Nanobody substitutions at the interface with an ArsR-type helix-turn-helix protein

An aspartate just ahead of a proline-rich stretch of loop marked the modelled binding site on the target, an HTH arsR-type domain-containing protein from Alphaproteobacteria. The site also took in helical surface and both ends of the chain.

Target sequence: MTQDELIDGLKALAHPVRLRILQTLSGVERNVGEIDDAADIGQPTLSQQLAVLRNAGLVTTRKDAKLVFYRIDEERLGAISTALGGLAGIDRAPPPPAPRKAPGVANFARLG

Starting nanobody (VHH): EVQLVESGGGVVQPGGSLRLSCAASGFILSYYNMSWVRQAPGKGPEWVSSISPNGRSTLYADSVKGRFTISRDNSKNTLYLQMNSLRPEDTALYYCARDLYKGGGWRHNYSSQGTLVTVSS

The two are predicted to dock like this:
Amino acid sequence: MTQDELIDGLKALAHPVRLRILQTLSGVERNVGEIDDAADIGQPTLSQQLAVLRNAGLVTTRKDAKLVFYRIDEERLGAISTALGGLAGIDRAPPPPAPRKAPGVANFARLG
Amino acid sequence: EVQLVESGGGVVQPGGSLRLSCAASGFILSYYNMSWVRQAPGKGPEWVSSISPNGRSTLYADSVKGRFTISRDNSKNTLYLQMNSLRPEDTALYYCARDLYKGGGWRHNYSSQGTLVTVSS
């Protein structure tokens, strides 16, 4: 993550509706209807705010049939959290990753 | 483009020392926890050490505690591993990695090249 990407992420986080959207996506993947059911935002505002989050790299999409599912980009949000934590003096190395026997989780991911 | 380039490997006798370097480009090193990981011939990767973004917190595998020291120079976008009292079992390809949060846990993200350390008489 570059400095420009950090700033864009922080700008996108600085909005009450966008924070509510992200709260509905914490640990889960949702289509637009499910987000609206959980957050009660309404259209066209929901679609506009999802576009802002996606353009800032805070959410990603996956198509499944006719539906578009949104999820938090955990790598981007995790990097923002680590950068902000460093400013506050919160500076702990993470625990070692889970053992490799965990299905599709603990591996040596590619760069980029 | 995110890149990590390791250097400083070589052949050394048991009890010797080496200092590994990892030059990072395409990202701000101080935004990440960083790790060293090694892979011995015919074995799976093994975590060696991790360091926090400003360097105040470090963790070591039991097999290297007291012998290895992880450090970083954020102004040079560079990670280091000082390896002392080397043993034949330290023989491996050594990789540096970003610690990325994904899938509810921490994962290592590393280059494919590494730097070879061989400890033999």

All structures were computed, and every outcome reflects a predicted interface score rather than a measured affinity. Each candidate was made from, and compared with, the best design so far, called the template. Residues are numbered sequentially along each chain, not by an antibody scheme, and all substitutions were in the binder.

The first candidate combined Y32D and R56K. Y32 had hydrogen-bonded to the backbone of target M1 and packed against A79, while R56 had formed a salt bridge with target D91 and hydrogen bonds to G89 and D91. The candidate scored far below the starting design. It could not be placed reliably on the target, and the two substitutions' effects could not be separated.

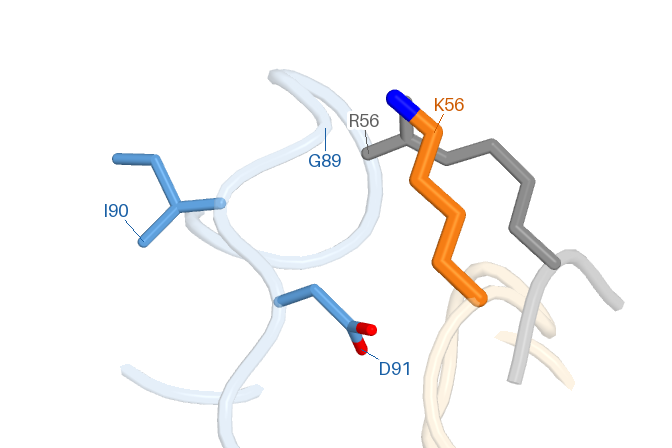
R56K is shown near target G89, I90 and D91, with the old side chain gray, the new one orange and target residues blue. In every panel, a dashed line is a polar contact in that particular model; the discussion ignores those that don't recur across predictions.

N54Q was paired with K102A. N54 had contacted target D91, partly through a backbone hydrogen bond, and K102 had formed a salt bridge with target E75. This pair scored above the template and was carried forward. In a shifted pose, Q54 kept the D91 contacts and A102 lay against target E74. Binder N109 gained a hydrogen bond to target E75, and binder S50 and W106 reached target P94 and P95, respectively. These gains may have outweighed the salt bridge and packing that were lost, though neither substitution could be credited alone.

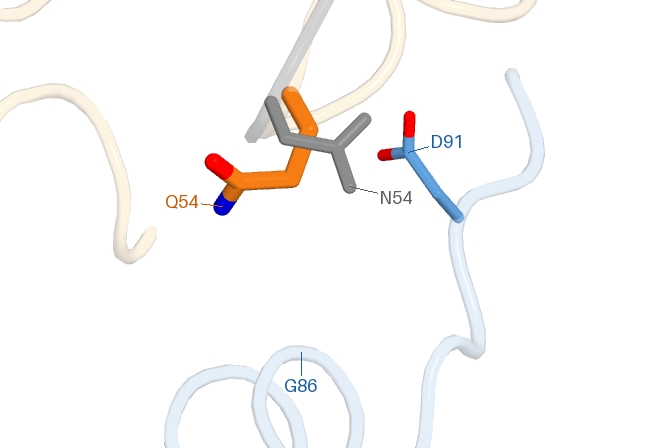
N54Q is shown with target G86 and D91.

L59A shortened a leucine that rested on target A93. The score was about level with the template, which was retained. The pose shifted and A59 met target P94, suggesting that leucine's bulk was dispensable.

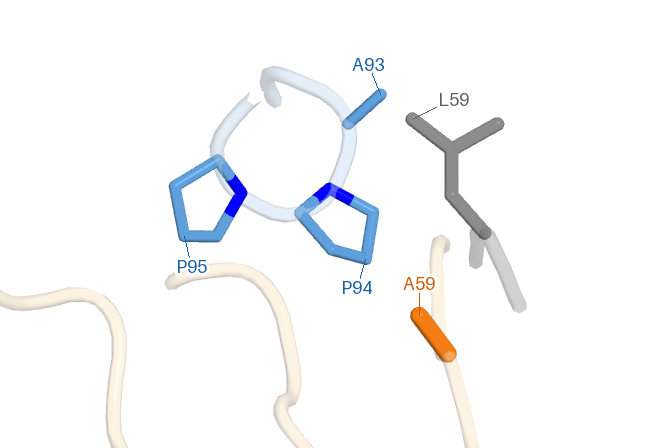
L59A appears beside target A93, P94 and P95.

S52F and Y101T came next. S52 had hydrogen-bonded to target D91 and fitted against D91, R92 and A93, whereas Y101 had no stable contact. The result fell far below the template, and no dependable pose emerged. A phenyl ring would remove the hydrogen bond and probably crowd the loop, although Y101T may have contributed.

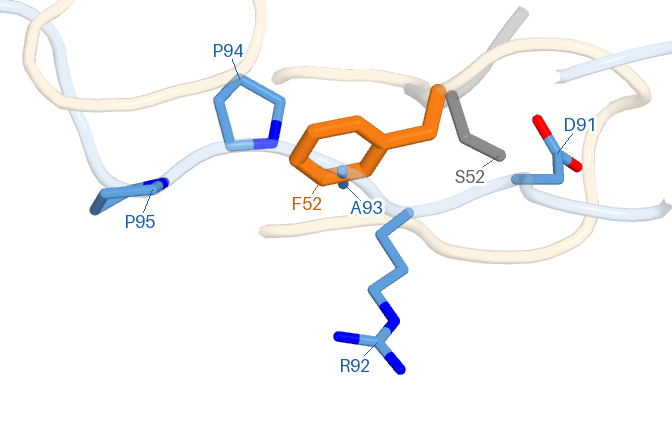
S52F is laid onto the earlier design's pose, beside target D91 through P95.

L59F put an aromatic ring in place of the leucine touching target A93. It scored on a par with the template and was not kept. F59 reached target P96 as well as A93, but binder S50 lost target P94, possibly an even trade.

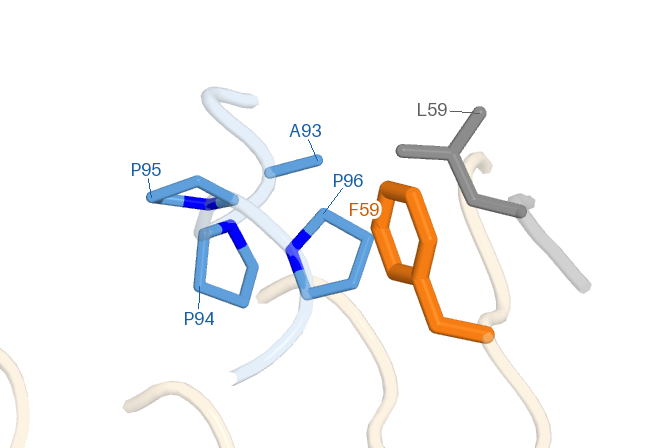
L59F is shown against target A93 through P96.

Y32R replaced the tyrosine contacting target M1 and A79. This candidate scored far below the template and had no reliable pose. A flexible, charged side chain was probably a poor replacement for a ring that both packed on the helix and positioned a hydrogen bond.

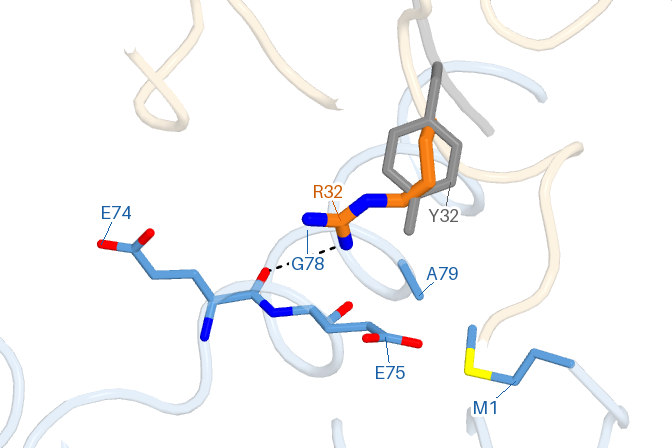
Y32R appears with target M1, E74, E75, G78 and A79.

L59K introduced a positive charge where leucine met target A93. It scored below the template. The binder adopted a different pose in which K59 had no lasting contact, perhaps because the alanine and proline stretch offered the charge no partner.

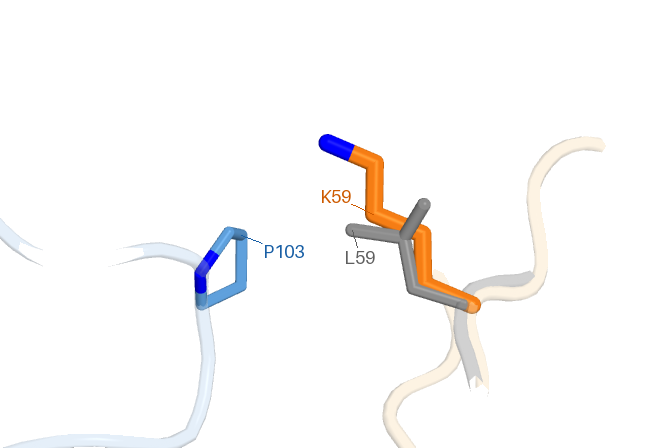
L59K is shown with target P103, the old binder laid onto the new pose.

L59F was then combined with G103D, altering the leucine on target A93 and a glycine whose backbone hydrogen-bonded to target E74. The score was essentially unchanged, and the template stayed. In a shifted pose, F59 touched target A93 and P96, D103 found no steady partner, and binder S50, A102 and W106 lost some packing. The contacts did not explain why these losses were tolerated.

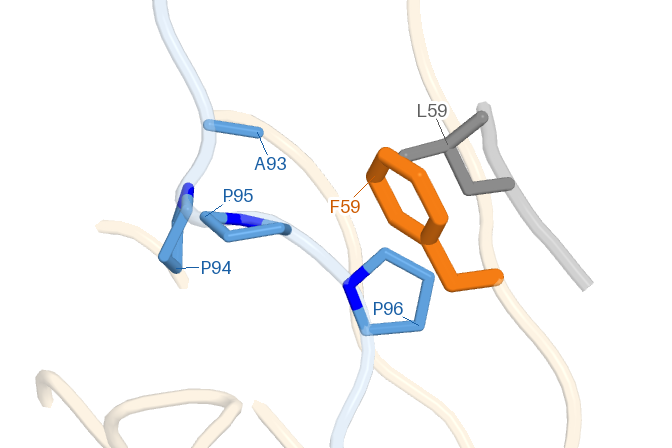
L59F from this pair is drawn with target A93 through P96.

S52Y and S57D changed two serines lying against target R92 and A93, of which S52 also hydrogen-bonded to target D91. Together they scored far below the template. The pose shifted, D57 formed a salt bridge with target R92, and Y52 bonded to the target A93 backbone. However, binder positions 52 and 54 both lost their hydrogen bonds to D91, which the new contacts apparently could not make up for.

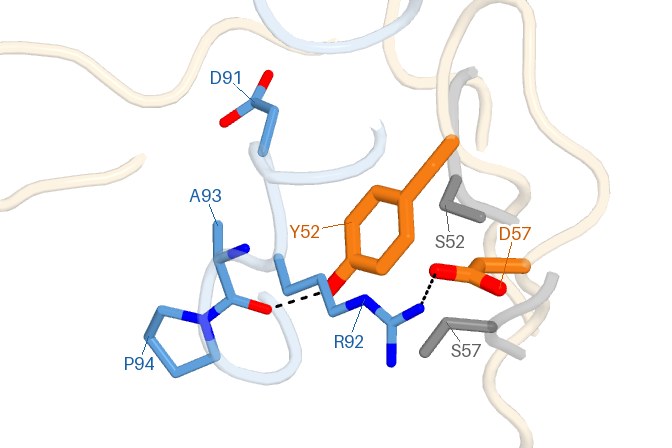
S52Y and S57D are shown along target D91 through P94.

Y32F removed only the hydroxyl from the tyrosine that contacted target M1 and A79. The score dropped far below the template, with no trustworthy pose. Because the ring remained, the result pointed to the hydroxyl's bond with the M1 backbone as an important anchor.

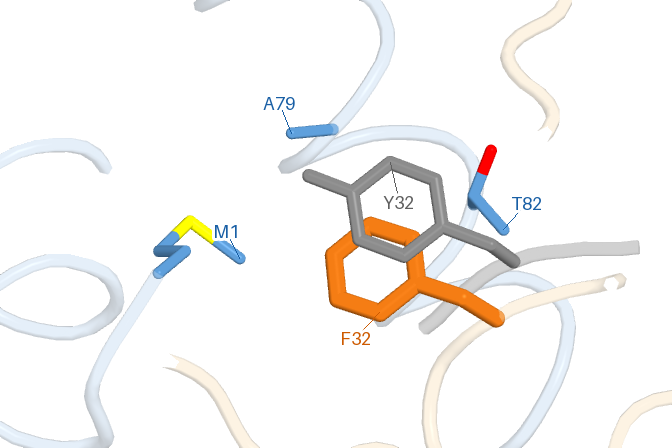
Y32F appears near target M1, A79 and T82.

L59N exchanged the leucine on target A93 for a small amide. It scored above the template and replaced it. N59 hydrogen-bonded to the backbone of target P94 and packed against P96. Proline-rich segments often leave backbone carbonyls exposed, which may have suited a neutral hydrogen-bond donor.

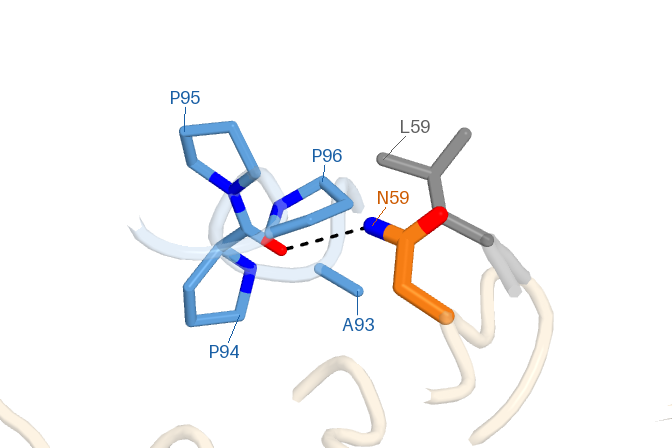
L59N is drawn beside target A93 through P96.

Y110F took the hydroxyl from a tyrosine with no persistent target contact. The candidate roughly matched the template and was set aside. F110 made no steady contact either, consistent with a position that contributed little.

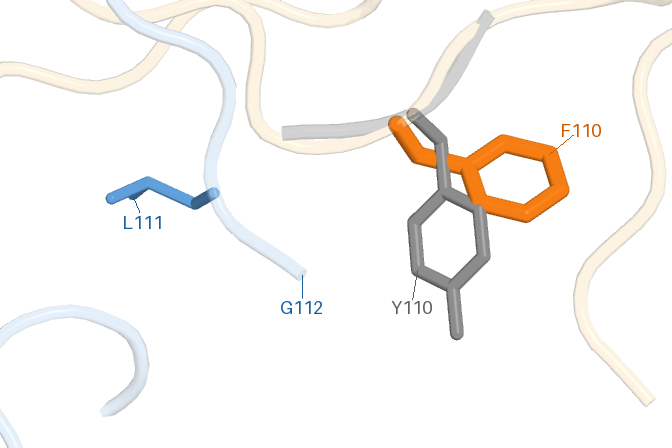
Y110F is shown with target L111 and G112.

N33L and W106I altered two residues lying on target P94, with W106 also covering P95. The pair scored below the template. L33 touched target A93 and P94, but I106 lost steady contact and binder G103 no longer bonded to target E74. Losing a broad aromatic surface against the prolines was a plausible cause, though N33L may have shared in it.

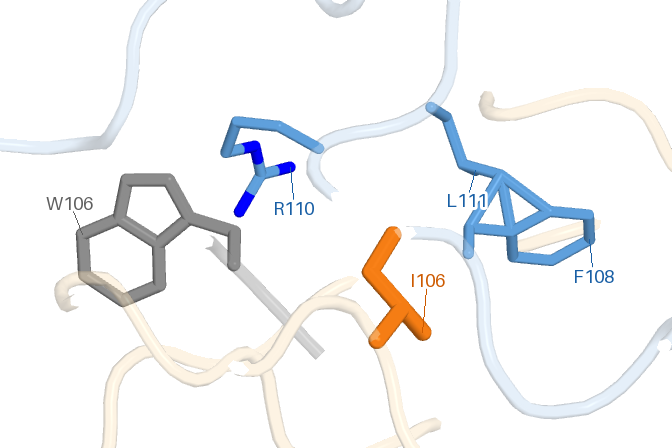
W106I appears with target F108, R110 and L111, the old binder laid onto the new pose.

N33W enlarged the asparagine next to target P94. Its score was far below the template's. W33 contacted target D91 and A93 in a shifted pose, while binder S50 and S52 lost packing along the same loop. The indole probably pushed the loop away from these neighbours.

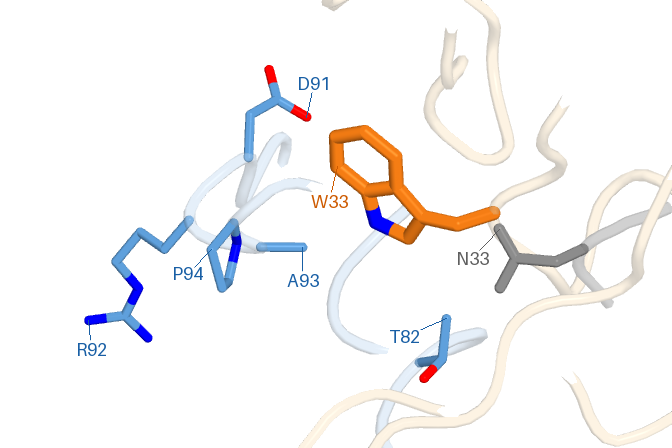
N33W is shown among target T82 and D91 through P94.

R98N replaced an arginine that only grazed target M1. This candidate came in far below the template. N98 had no stable target contact, and binder I28 gained one with target Q3. These small changes did not account for the drop; R98 may have supported the binder's own loop structure.

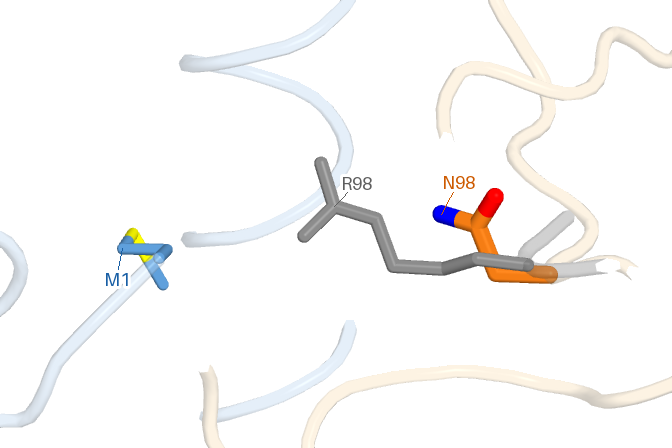
R98N is drawn with target M1.

Y32I was tested with H108I. Y32 had engaged target M1 and A79, and binder H108 had packed on target F108 and shared a backbone hydrogen bond with target L111. The candidate scored far below the template and could not be positioned with confidence. This agreed with the other replacements of Y32, leaving the effect of H108I unresolved.

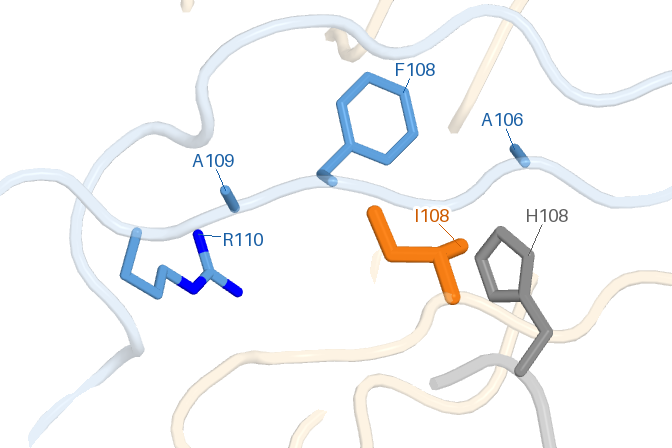
H108I appears beside target A106, F108, A109 and R110.

N33A reduced the asparagine on target P94 to a methyl side chain. Scoring above the template, it was carried forward. A33 kept the P94 contact, binder W106 gained target R92 and A93, and binder N109 packed on target E75, although binder G55 and S57 lost contacts with the loop. A smaller residue probably let the loop settle against the tryptophan.

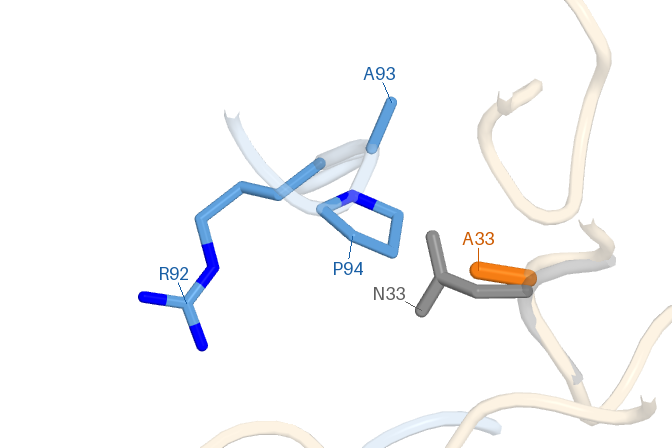
N33A is shown with target R92, A93 and P94.

Y31Q replaced a tyrosine packed among target M1, L6 and A83. The substitution put the candidate far below the template. Q31 only brushed target M1, L6 and T82, and binder I28 lost its backbone bond to target M1. Although binder S50 gained a hydrogen bond to target P94, glutamine apparently could not cover the nonpolar patch as the ring had.

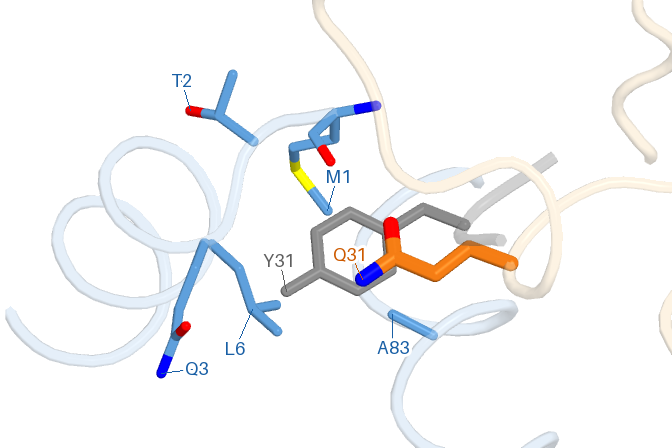
Y31Q is drawn with target M1, T2, Q3, L6 and A83.

N59I was combined with R107K. N59 had contacted target P94 and P96, and R107 had formed salt bridges with target E74 and E75. The candidate scored about the same as the template, which was kept. I59 packed on target P95 and P96, K107 scarcely reached target E74, and binder H108 gained target F108. The added packing may have offset the lost polar contacts.

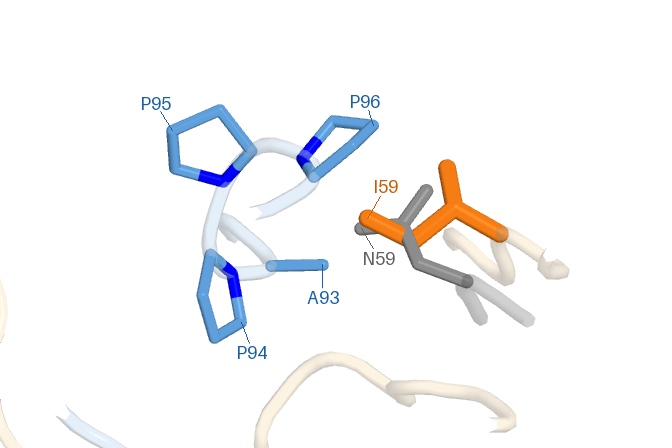
N59I appears alongside target A93 through P96.

The best design overall carried N33A, N54Q, L59N and K102A. It scored far above the starting design, and its interface was predicted with confidence.

Final sequence: EVQLVESGGGVVQPGGSLRLSCAASGFILSYYAMSWVRQAPGKGPEWVSSISPQGRSTNYADSVKGRFTISRDNSKNTLYLQMNSLRPEDTALYYCARDLYAGGGWRHNYSSQGTLVTVSS

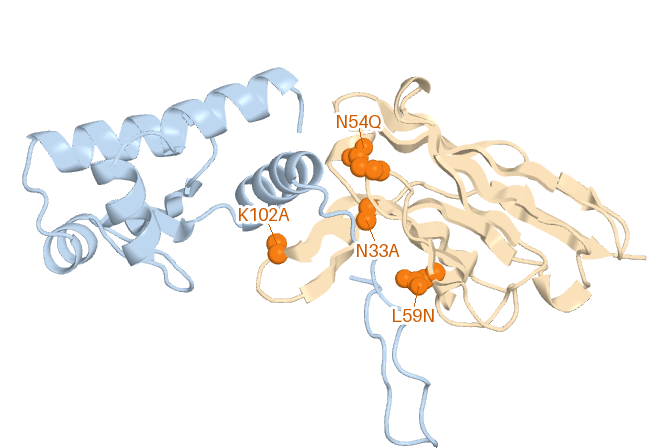
The final complex is shown with the target pale blue, the binder pale orange and side chains that differ from the start as orange spheres.

Overall, the predictions favored a binder that held two regions of the target. At the N-terminus and adjacent helical surface, they favored tyrosines at binder positions 31 and 32, one covering target M1, L6 and A83 and the other bonding to the M1 backbone. They also favored keeping binder R98 despite its slight contact. Along target D91 through P96, the preferred binder had a small residue at 33, serine at 52, Q54 and R56 against D91, and tryptophan at 106 over the prolines. Position 59 accepted several uncharged residues, with asparagine scoring above leucine. Salt bridges to target E74 and E75 appeared less important, since candidates that gave them up at 102 or 107 alongside another substitution held or raised their scores. The predictions disfavored replacing either anchoring tyrosine, placing lysine at 59, and crowding the D91 loop with large rings at 33 or, on the evidence of paired substitutions, at 52.